# Side-chain swaps in a nanobody against a BolA-like protein

The target was a BolA-like protein from unclassified Gammaproteobacteria.

Target sequence: MSQPASNEEAKALLEQALPNAEITVNGDGYKYEAIVVSEEFEGMNTLQRHKTVYAALGELITGGALHALSIKAKTPEEVA

Starting nanobody, numbered sequentially like the target: EVQLVESGGGLVQAGGSLRLSCVASGITDGLGFLAWYRQPPGNERDWVATIYRRVTNYADSVKGRFTVSRDNAKNTLYLQMNSLEPEDTATYYCWDYDRRIWGQGTLVTVSS

In silico complex, binder last:
Amino acid sequence: MSQPASNEEAKALLEQALPNAEITVNGDGYKYEAIVVSEEFEGMNTLQRHKTVYAALGELITGGALHALSIKAKTPEEVA
Amino acid sequence: EVQLVESGGGLVQAGGSLRLSCVASGITDGLGFLAWYRQPPGNERDWVATIYRRVTNYADSVKGRFTVSRDNAKNTLYLQMNSLEPEDTATYYCWDYDRRIWGQGTLVTVSS
């Protein structure tokens, strides 16, 4: 059975795919929250932003290690 | 009715390159959230790369050697594979996360 993803592992994948993003991953090994602030989200609706985060997480999503993920995806302007 | 068809596989020597294609037919909304997977002989199917819009990510084993890309006008997903190693031998599949469909696969064999 697969190991639960660490918060650091998820954050590293997000940083790799979104190099200028501000990223926070909170999780207890079972439920996770990813807070991602990036200019990449400009012009995107909520579904598009979630897909962007899923694409960045790659194997963690496809391998089931992040099965209960909440996403808050914002642009820098939206959080200023 | 959407179908995914992979092509471009074959026999190549170690150090060589191949470019795989995955053509999506029947698409009306354009390409969405896509991935490449591979299944080495006798093993489970492993993730290789994901792509959504401009965002990509890769398995550690292929970083720096493989590049995923897409051509929206042709509804085609690509995987450029450079510096191939025998360990890259596998059947390569494309996966559409939005539609939850697999292609039939294309075999890549890397000889030493």
């Amino acid at each position: 059975m697969s190991q639960p993803a660490s918060n650091e592992e998820a954050k590293a994948l997000l940083e790799q795919a979104l190099p200028n993003a501000e990223i926070t991953v909170n999780g207890d090994g079972y439920k996770y929250e990813a807070i991602v602030v990036s200019e990449e989200f400009e012009g995107m609706n909520t579904l598009q932003r979630h897909k962007t985060v899923y694409a960045a997480l790659g194997e963690l999503i496809t391998g089931g290690a992040l099965h209960a993920l909440s996403i808050k995806a914002k642009t820098p302007e939206e959080v200023a | 009715e959407v179908q995914l068809v992979e092509s471009g596989g074959g026999l190549v020597q170690a150090g060589g390159s191949l470019r795989l294609s995955c053509v999506a037919s029947g698409i009306t909304d354009g390409l969405g959230f896509l991935a490449w997977y591979r299944q080495p002989p006798g093993n489970e199917r492993d993730w290789v790369a994901t792509i959504y819009r401009r965002v990509t990510n890769y398995a550690d084993s292929v970083k720096g050697r493989f590049t995923v890309s897409r051509d929206n006008a042709k509804n085609t997903l690509y995987l450029q594979m450079n510096s191939l190693e025998p360990e890259d031998t596998a059947t390569y599949y494309c996966w559409d996360y939005d539609r939850r469909i697999w292609g039939q696969g294309t075999l890549v064999t890397v000889s030493s």

All structures and binding effects described here were computed, and none was measured.

## CDR2 and CDR3 contacts

The first mutant added p.Tyr52Glu, p.Asn57Gln and p.Asp98Ser to the starting nanobody, the initial template. In CDR2, Tyr52 had rested against target Gln48, Lys51 and Thr52, while Asn57 hydrogen-bonded to target Gln16 and the Ala56 backbone. In CDR3, Asp98 had formed a salt bridge with target Lys51. Predicted affinity decreased sharply, and no reliable binding mode emerged. Removing both an aromatic ring and a charge partner from that lysine may have been responsible.

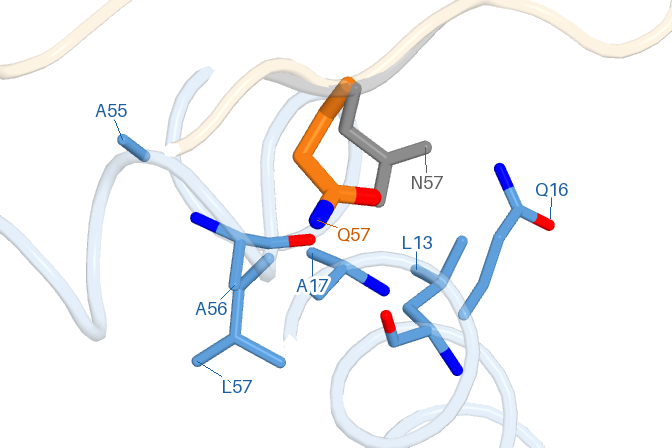
The p.Asn57Gln swap is overlaid on the template's pose near target Gln16, Ala55 and Ala56, with the old side chain gray, the new one orange and target residues blue. Throughout, dashed lines are the polar contacts of just the one model drawn; the description keeps to bonds found in a majority of the models.

The next mutant combined p.Arg54Lys, p.Val55Ala and p.Asp98Tyr. Arg54 and Asp98 had paired with target Glu40 and Lys51, respectively, and Val55 had touched target Glu40, Thr52, Ala55 and Ala56. It underperformed badly in silico and could not be placed with confidence. Reduced nonpolar contact at 55 and lost charge at 98 were both plausible causes.

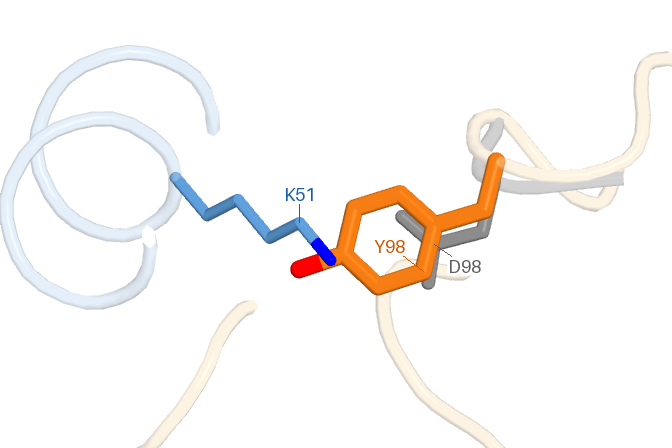
The p.Asp98Tyr swap is overlaid on the template's pose beside target Lys51.

With p.Arg53Lys and p.Asn57Met, the swaps fell on the CDR2 arginine lying against target Met44 and on the hydrogen-bonding asparagine. The modelled interface deteriorated severely, leaving no dependable pose. Methionine could not reproduce the amide's hydrogen bonds, although the lysine may also have contributed.

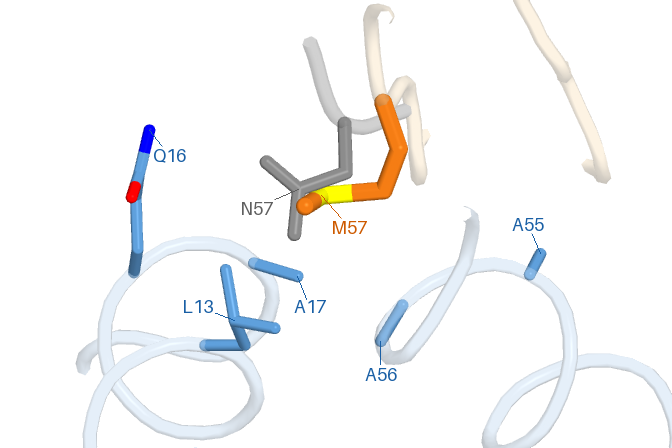
The p.Asn57Met swap is shown with target Gln16, Ala55 and Ala56.

Asn57 was changed again in p.Asn57Ser, together with p.Tyr97His, which replaced a CDR3 ring resting on target Thr62. Predicted affinity increased, and this mutant became the template. Ser57 hydrogen-bonded to the backbone of target Ala55, while His97 made no lasting contact. Binder Thr50 lost its own bond to that backbone, binder Lys63 its bond to target Gln16, and Val55 its contact with target Glu40. A short polar residue may have sat more comfortably against the target helix, but neither swap was tested alone.

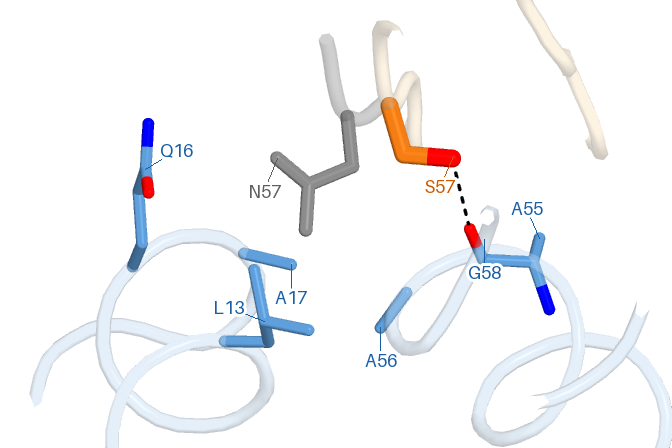
The p.Asn57Ser swap is shown with target Gln16, Ala55, Ala56 and Gly58.

The single swap p.Arg53Pro removed the side chain touching Met44, in a target loop. The mutant was expected to be a much weaker binder and had no convincing pose. Proline lacks arginine's reach and restricts the backbone, so it may have distorted CDR2 as well.

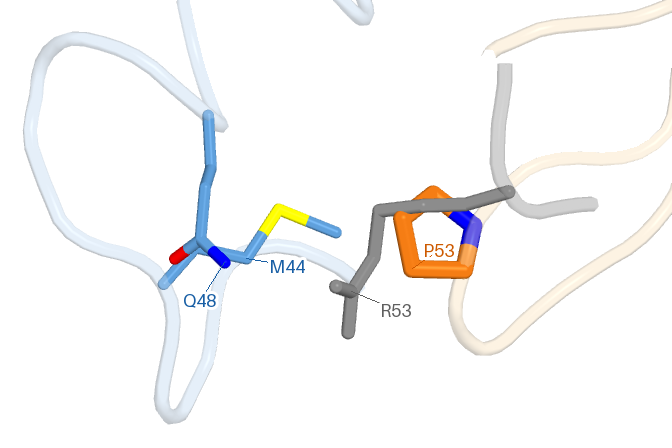
The p.Arg53Pro swap is shown with target Met44 and Gln48.

Another single swap, p.Asp98Arg, reversed the charge of the residue paired with target Lys51. Predicted affinity fell steeply, and placement became uncertain. An attraction had probably turned into a repulsion, consistent with the poor results of both earlier mutants lacking this aspartate.

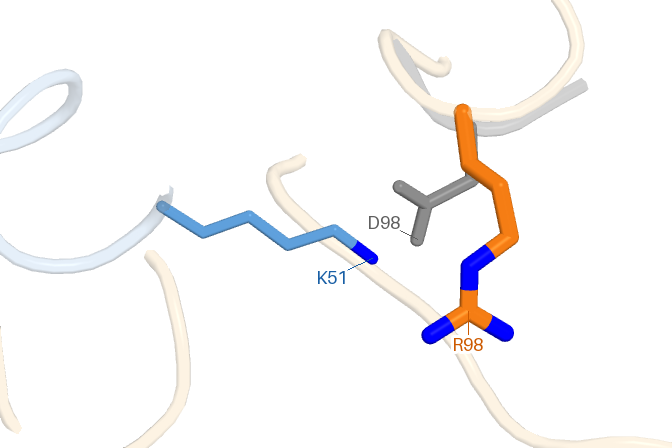
The p.Asp98Arg swap is overlaid on the template's pose beside target Lys51.

## Binder residues facing the Gln48–Thr62 stretch and its surroundings

The swaps p.Thr50Tyr and p.Tyr52Trp enlarged two CDR2 residues. Thr50 had touched target Ala55, and Tyr52 had covered target Gln48, Lys51 and Thr52. This mutant underperformed the template in silico. Tyr50 nevertheless extended to target Gly58 and Thr62, and Trp52 kept the old contacts while adding hydrogen bonds to target Thr52 and the Gln48 backbone. These richer contacts did not explain the decline.

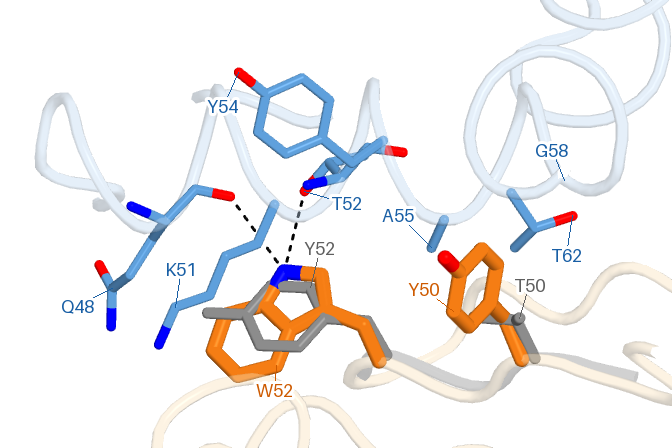
The p.Tyr52Trp and p.Thr50Tyr swaps are shown with target Gln48, Lys51, Thr52, Ala55, Gly58 and Thr62.

Next came p.Gly32Asp, p.Arg53Gly and p.Arg54Lys. Gly32, in CDR1, had made no consistent contact, whereas the arginines had engaged target Met44 and Glu40. The modelled interface deteriorated. Asp32 only grazed target Lys51, and neither Gly53 nor Lys54 held on to the target. Retaining a positive charge at 54 had not preserved the salt bridge, perhaps because lysine is shorter or because the adjacent glycine loosened the loop.

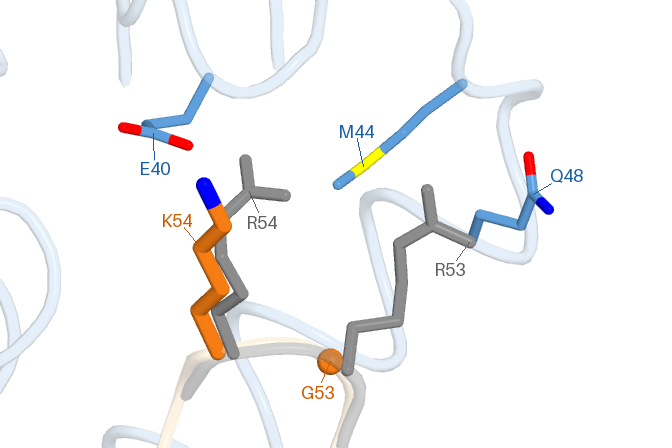
The p.Arg53Gly and p.Arg54Lys swaps are shown with target Glu40, Met44 and Gln48.

In p.Val55Phe, a ring replaced the valine nestled among target Thr52, Ala55 and Ala56. A large decrease in predicted affinity followed, with no well-defined complex. The shallow helical patch probably left too little room for phenylalanine.

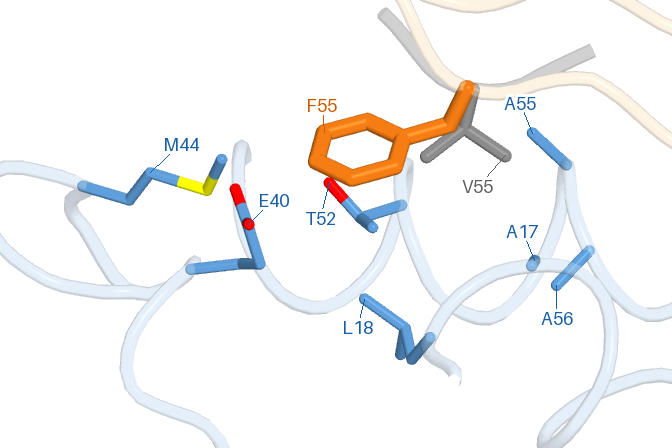
The p.Val55Phe swap is shown with target Ala17, Leu18, Thr52, Ala55 and Ala56.

The pair p.Arg53Gly and p.Arg54Lys, again altering the partners of target Met44 and Glu40, was then joined by p.Arg100Gln at a CDR3 position without stable target contact. The mutant fell far behind the template in silico and lacked a trustworthy pose. Loss of the CDR2 arginines was a likely factor, but the contacts did not explain why it fared worse than the version with Asp32.

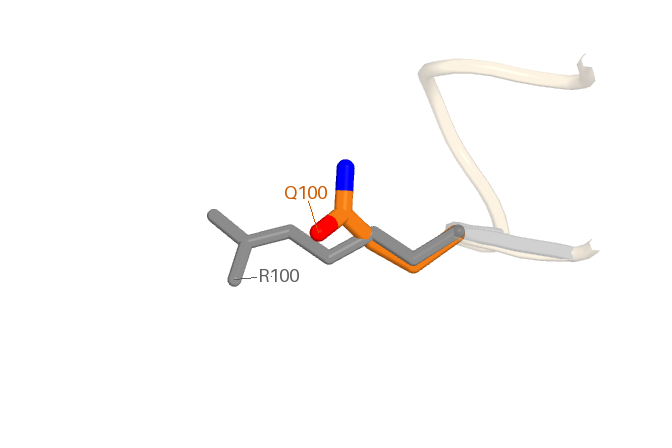
The p.Arg100Gln swap is overlaid on the template's pose, with no target residue close enough to draw.

A further mutant carried p.Phe33Tyr and p.Leu34Val in CDR1, plus p.Val55Ile. Phe33 had lain against target Lys51, Tyr54 and Ala55, Leu34 had made no regular contact, and Val55 had occupied the patch at target Thr52, Ala55 and Ala56. The modelled interface improved, and all three swaps entered the template. Ile55 kept valine's contacts and also reached target Ala17. Tyr33 retained target Lys51 and Ala55 but not Tyr54, and Val34 remained uninvolved. Isoleucine's extra carbon may have filled the patch better, although its contribution was not isolated.

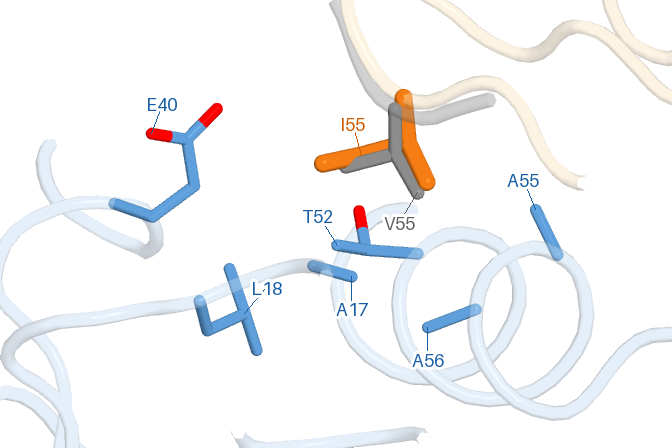
The p.Val55Ile swap is shown with target Ala17, Leu18, Thr52, Ala55 and Ala56.

## The CDR2 turn and the Thr62 edge

The swaps p.Arg54Tyr and p.Ile55Phe replaced the partner of target Glu40 and the isoleucine spanning target Ala17, Thr52, Ala55 and Ala56. The result was expected to be a far weaker binder, and its orientation was unresolved. Tyrosine could not form the salt bridge, and phenylalanine at 55 had already been unfavorable alone.

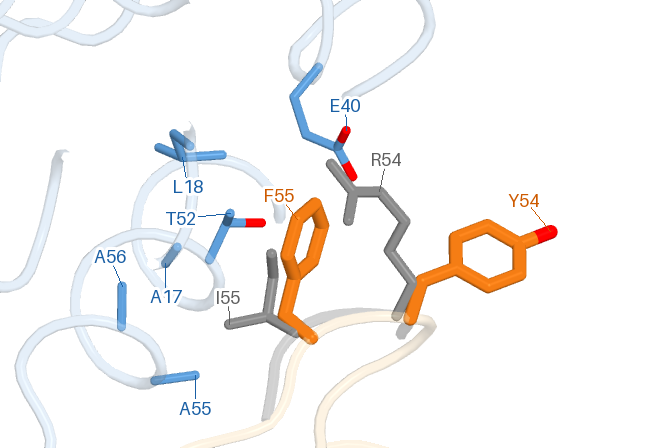
The p.Ile55Phe and p.Arg54Tyr swaps are overlaid on the template's pose near target Ala17, Glu40, Thr52 and Ala56.

Three CDR2 swaps followed: p.Arg53Gly, p.Ile55Lys and p.Ala59Phe. Arg53 had touched target Met44, Ile55 had filled the alanine-rich patch, and binder Ala59 had brushed target Glu59. Predicted affinity dropped substantially, with no credible pose. Placing a charge on a largely nonpolar patch was a plausible cost, though the other swaps could not be excluded.

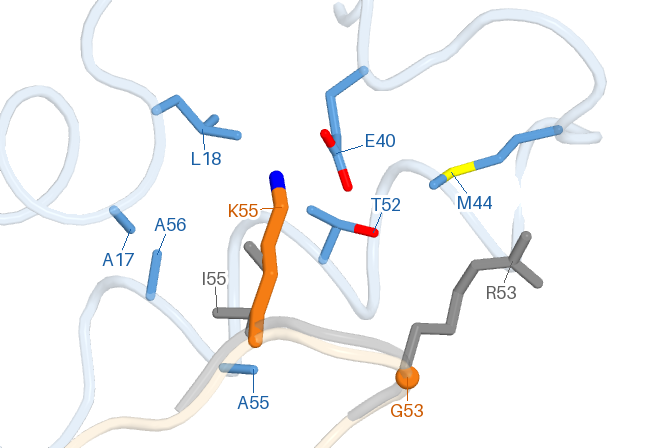
The p.Ile55Lys and p.Arg53Gly swaps are overlaid on the template's pose near target Ala17, Met44, Thr52 and Ala56.

On its own, p.Tyr52Ser removed the ring lying across target Gln48, Lys51 and Thr52. The mutant underperformed by a wide margin in silico and found no secure binding mode. Serine was probably too small to cover this helix face. Since the tryptophan mutant had at least stayed in place, an aromatic surface appeared important here.

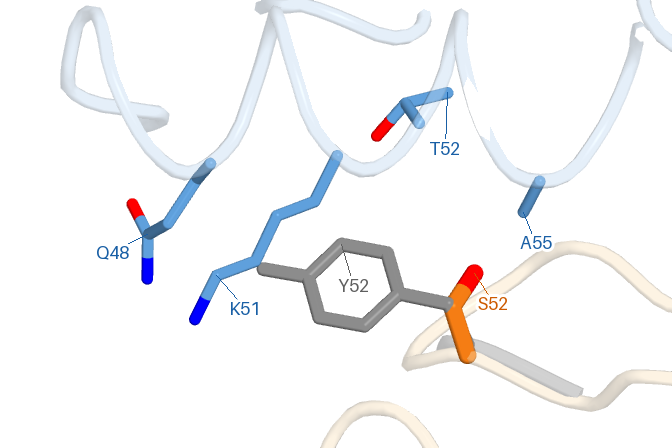
The p.Tyr52Ser swap is overlaid on the template's pose near target Gln48, Lys51, Thr52 and Ala55.

The swap p.His97Phe changed a CDR3 residue that had no persistent target contact. This mutant was expected to be a stronger binder and became the template. Phe97 only skimmed target Thr62. A less polar ring may have suited this edge or supported the nanobody's own loop, but so light a contact did not fully explain the gain.

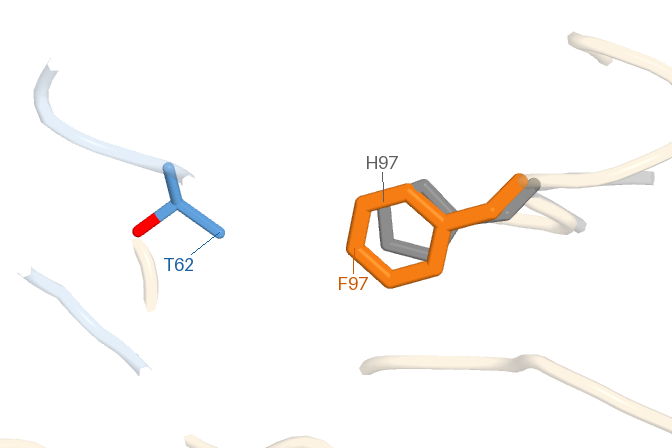
The p.His97Phe swap is shown with target Thr62.

In p.Arg53Lys with p.Ser57Glu, the altered residues were those touching target Met44 and hydrogen-bonding to the target Ala55 backbone. The modelled interface deteriorated greatly, and no pose was reliable. Glutamate is larger than serine and, when charged, cannot donate a hydrogen bond to a backbone carbonyl. However, this mutant shared Lys53 with the earlier Met57 mutant, so the cause remained ambiguous.

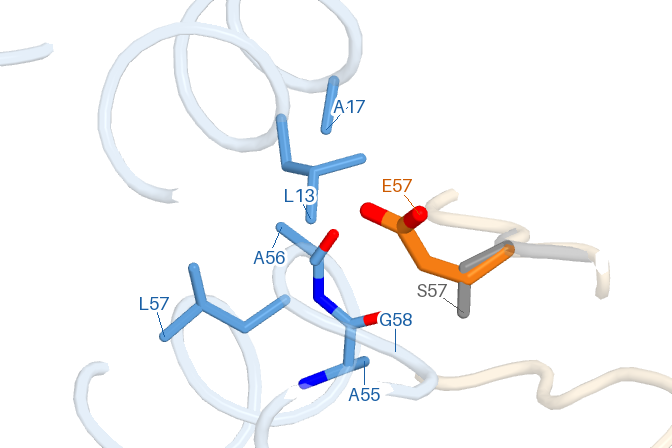
The p.Ser57Glu swap is overlaid on the template's pose near target Ala55, Ala56 and Gly58.

The combination p.Arg53Gly, p.Arg54Gly and p.Ile55Val shortened the side chains contacting target Met44, Glu40 and the alanine-rich patch. Predicted affinity decreased heavily, and the complex was poorly defined. Valine had been tolerated in earlier templates, so the glycines were the likelier cause, removing two contacting side chains and probably making the turn more flexible.

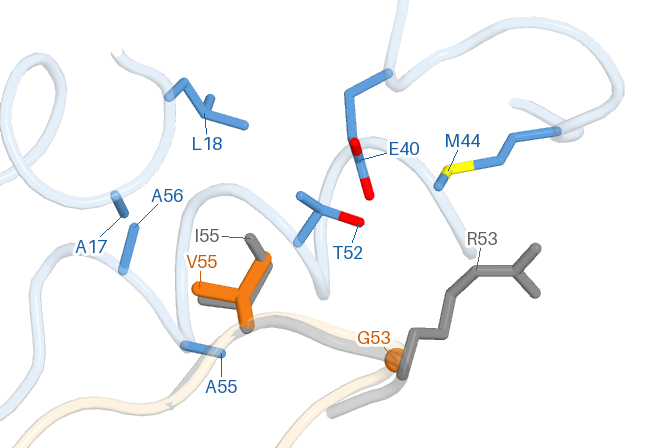
The p.Ile55Val and p.Arg53Gly swaps are overlaid on the template's pose near target Ala17, Met44, Thr52 and Ala56.

## The interface as a whole

The best design carried p.Phe33Tyr, p.Leu34Val, p.Val55Ile, p.Asn57Ser and, by way of histidine, p.Tyr97Phe. It far outperformed the starting nanobody in silico, and its interface was predicted with confidence.

Final sequence: EVQLVESGGGLVQAGGSLRLSCVASGITDGLGYVAWYRQPPGNERDWVATIYRRITSYADSVKGRFTVSRDNAKNTLYLQMNSLEPEDTATYYCWDFDRRIWGQGTLVTVSS

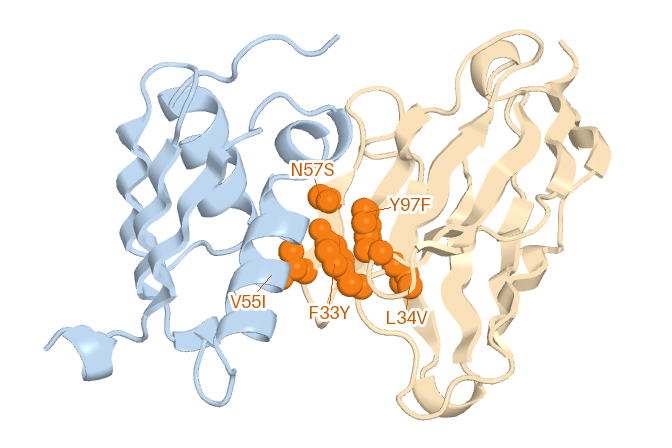
The final complex is shown with the target pale blue, the nanobody pale orange and the side chains that differ from the start as orange spheres.

The predictions favored a binder that covered the target helix around Lys51 and Ala55 with closely fitting side chains. In the binder, this meant aromatic rings at 33 and 52, a compact Thr50, and framework Trp47 against target Gly58, Glu59 and Thr62. Binder position 55 suited a medium-sized branched aliphatic residue, and 57 a small hydrogen-bond donor directed at the target backbone. Phenylalanine was preferred to histidine at 97.

Two salt bridges completed the modelled interface, from binder Asp98 to target Lys51 and from binder Arg54 to target Glu40, with binder Arg53 resting on target Met44. Every mutant that replaced one of these three binder residues underperformed, though usually alongside other swaps.

The clearest changes to avoid, each predicted to be damaging alone, were serine at binder position 52, proline at 53, phenylalanine at 55 and arginine at 98. Longer side chains at 57 and added bulk at 50 and 52 were disfavored only in combinations, and extra contacts did not by themselves raise predicted affinity.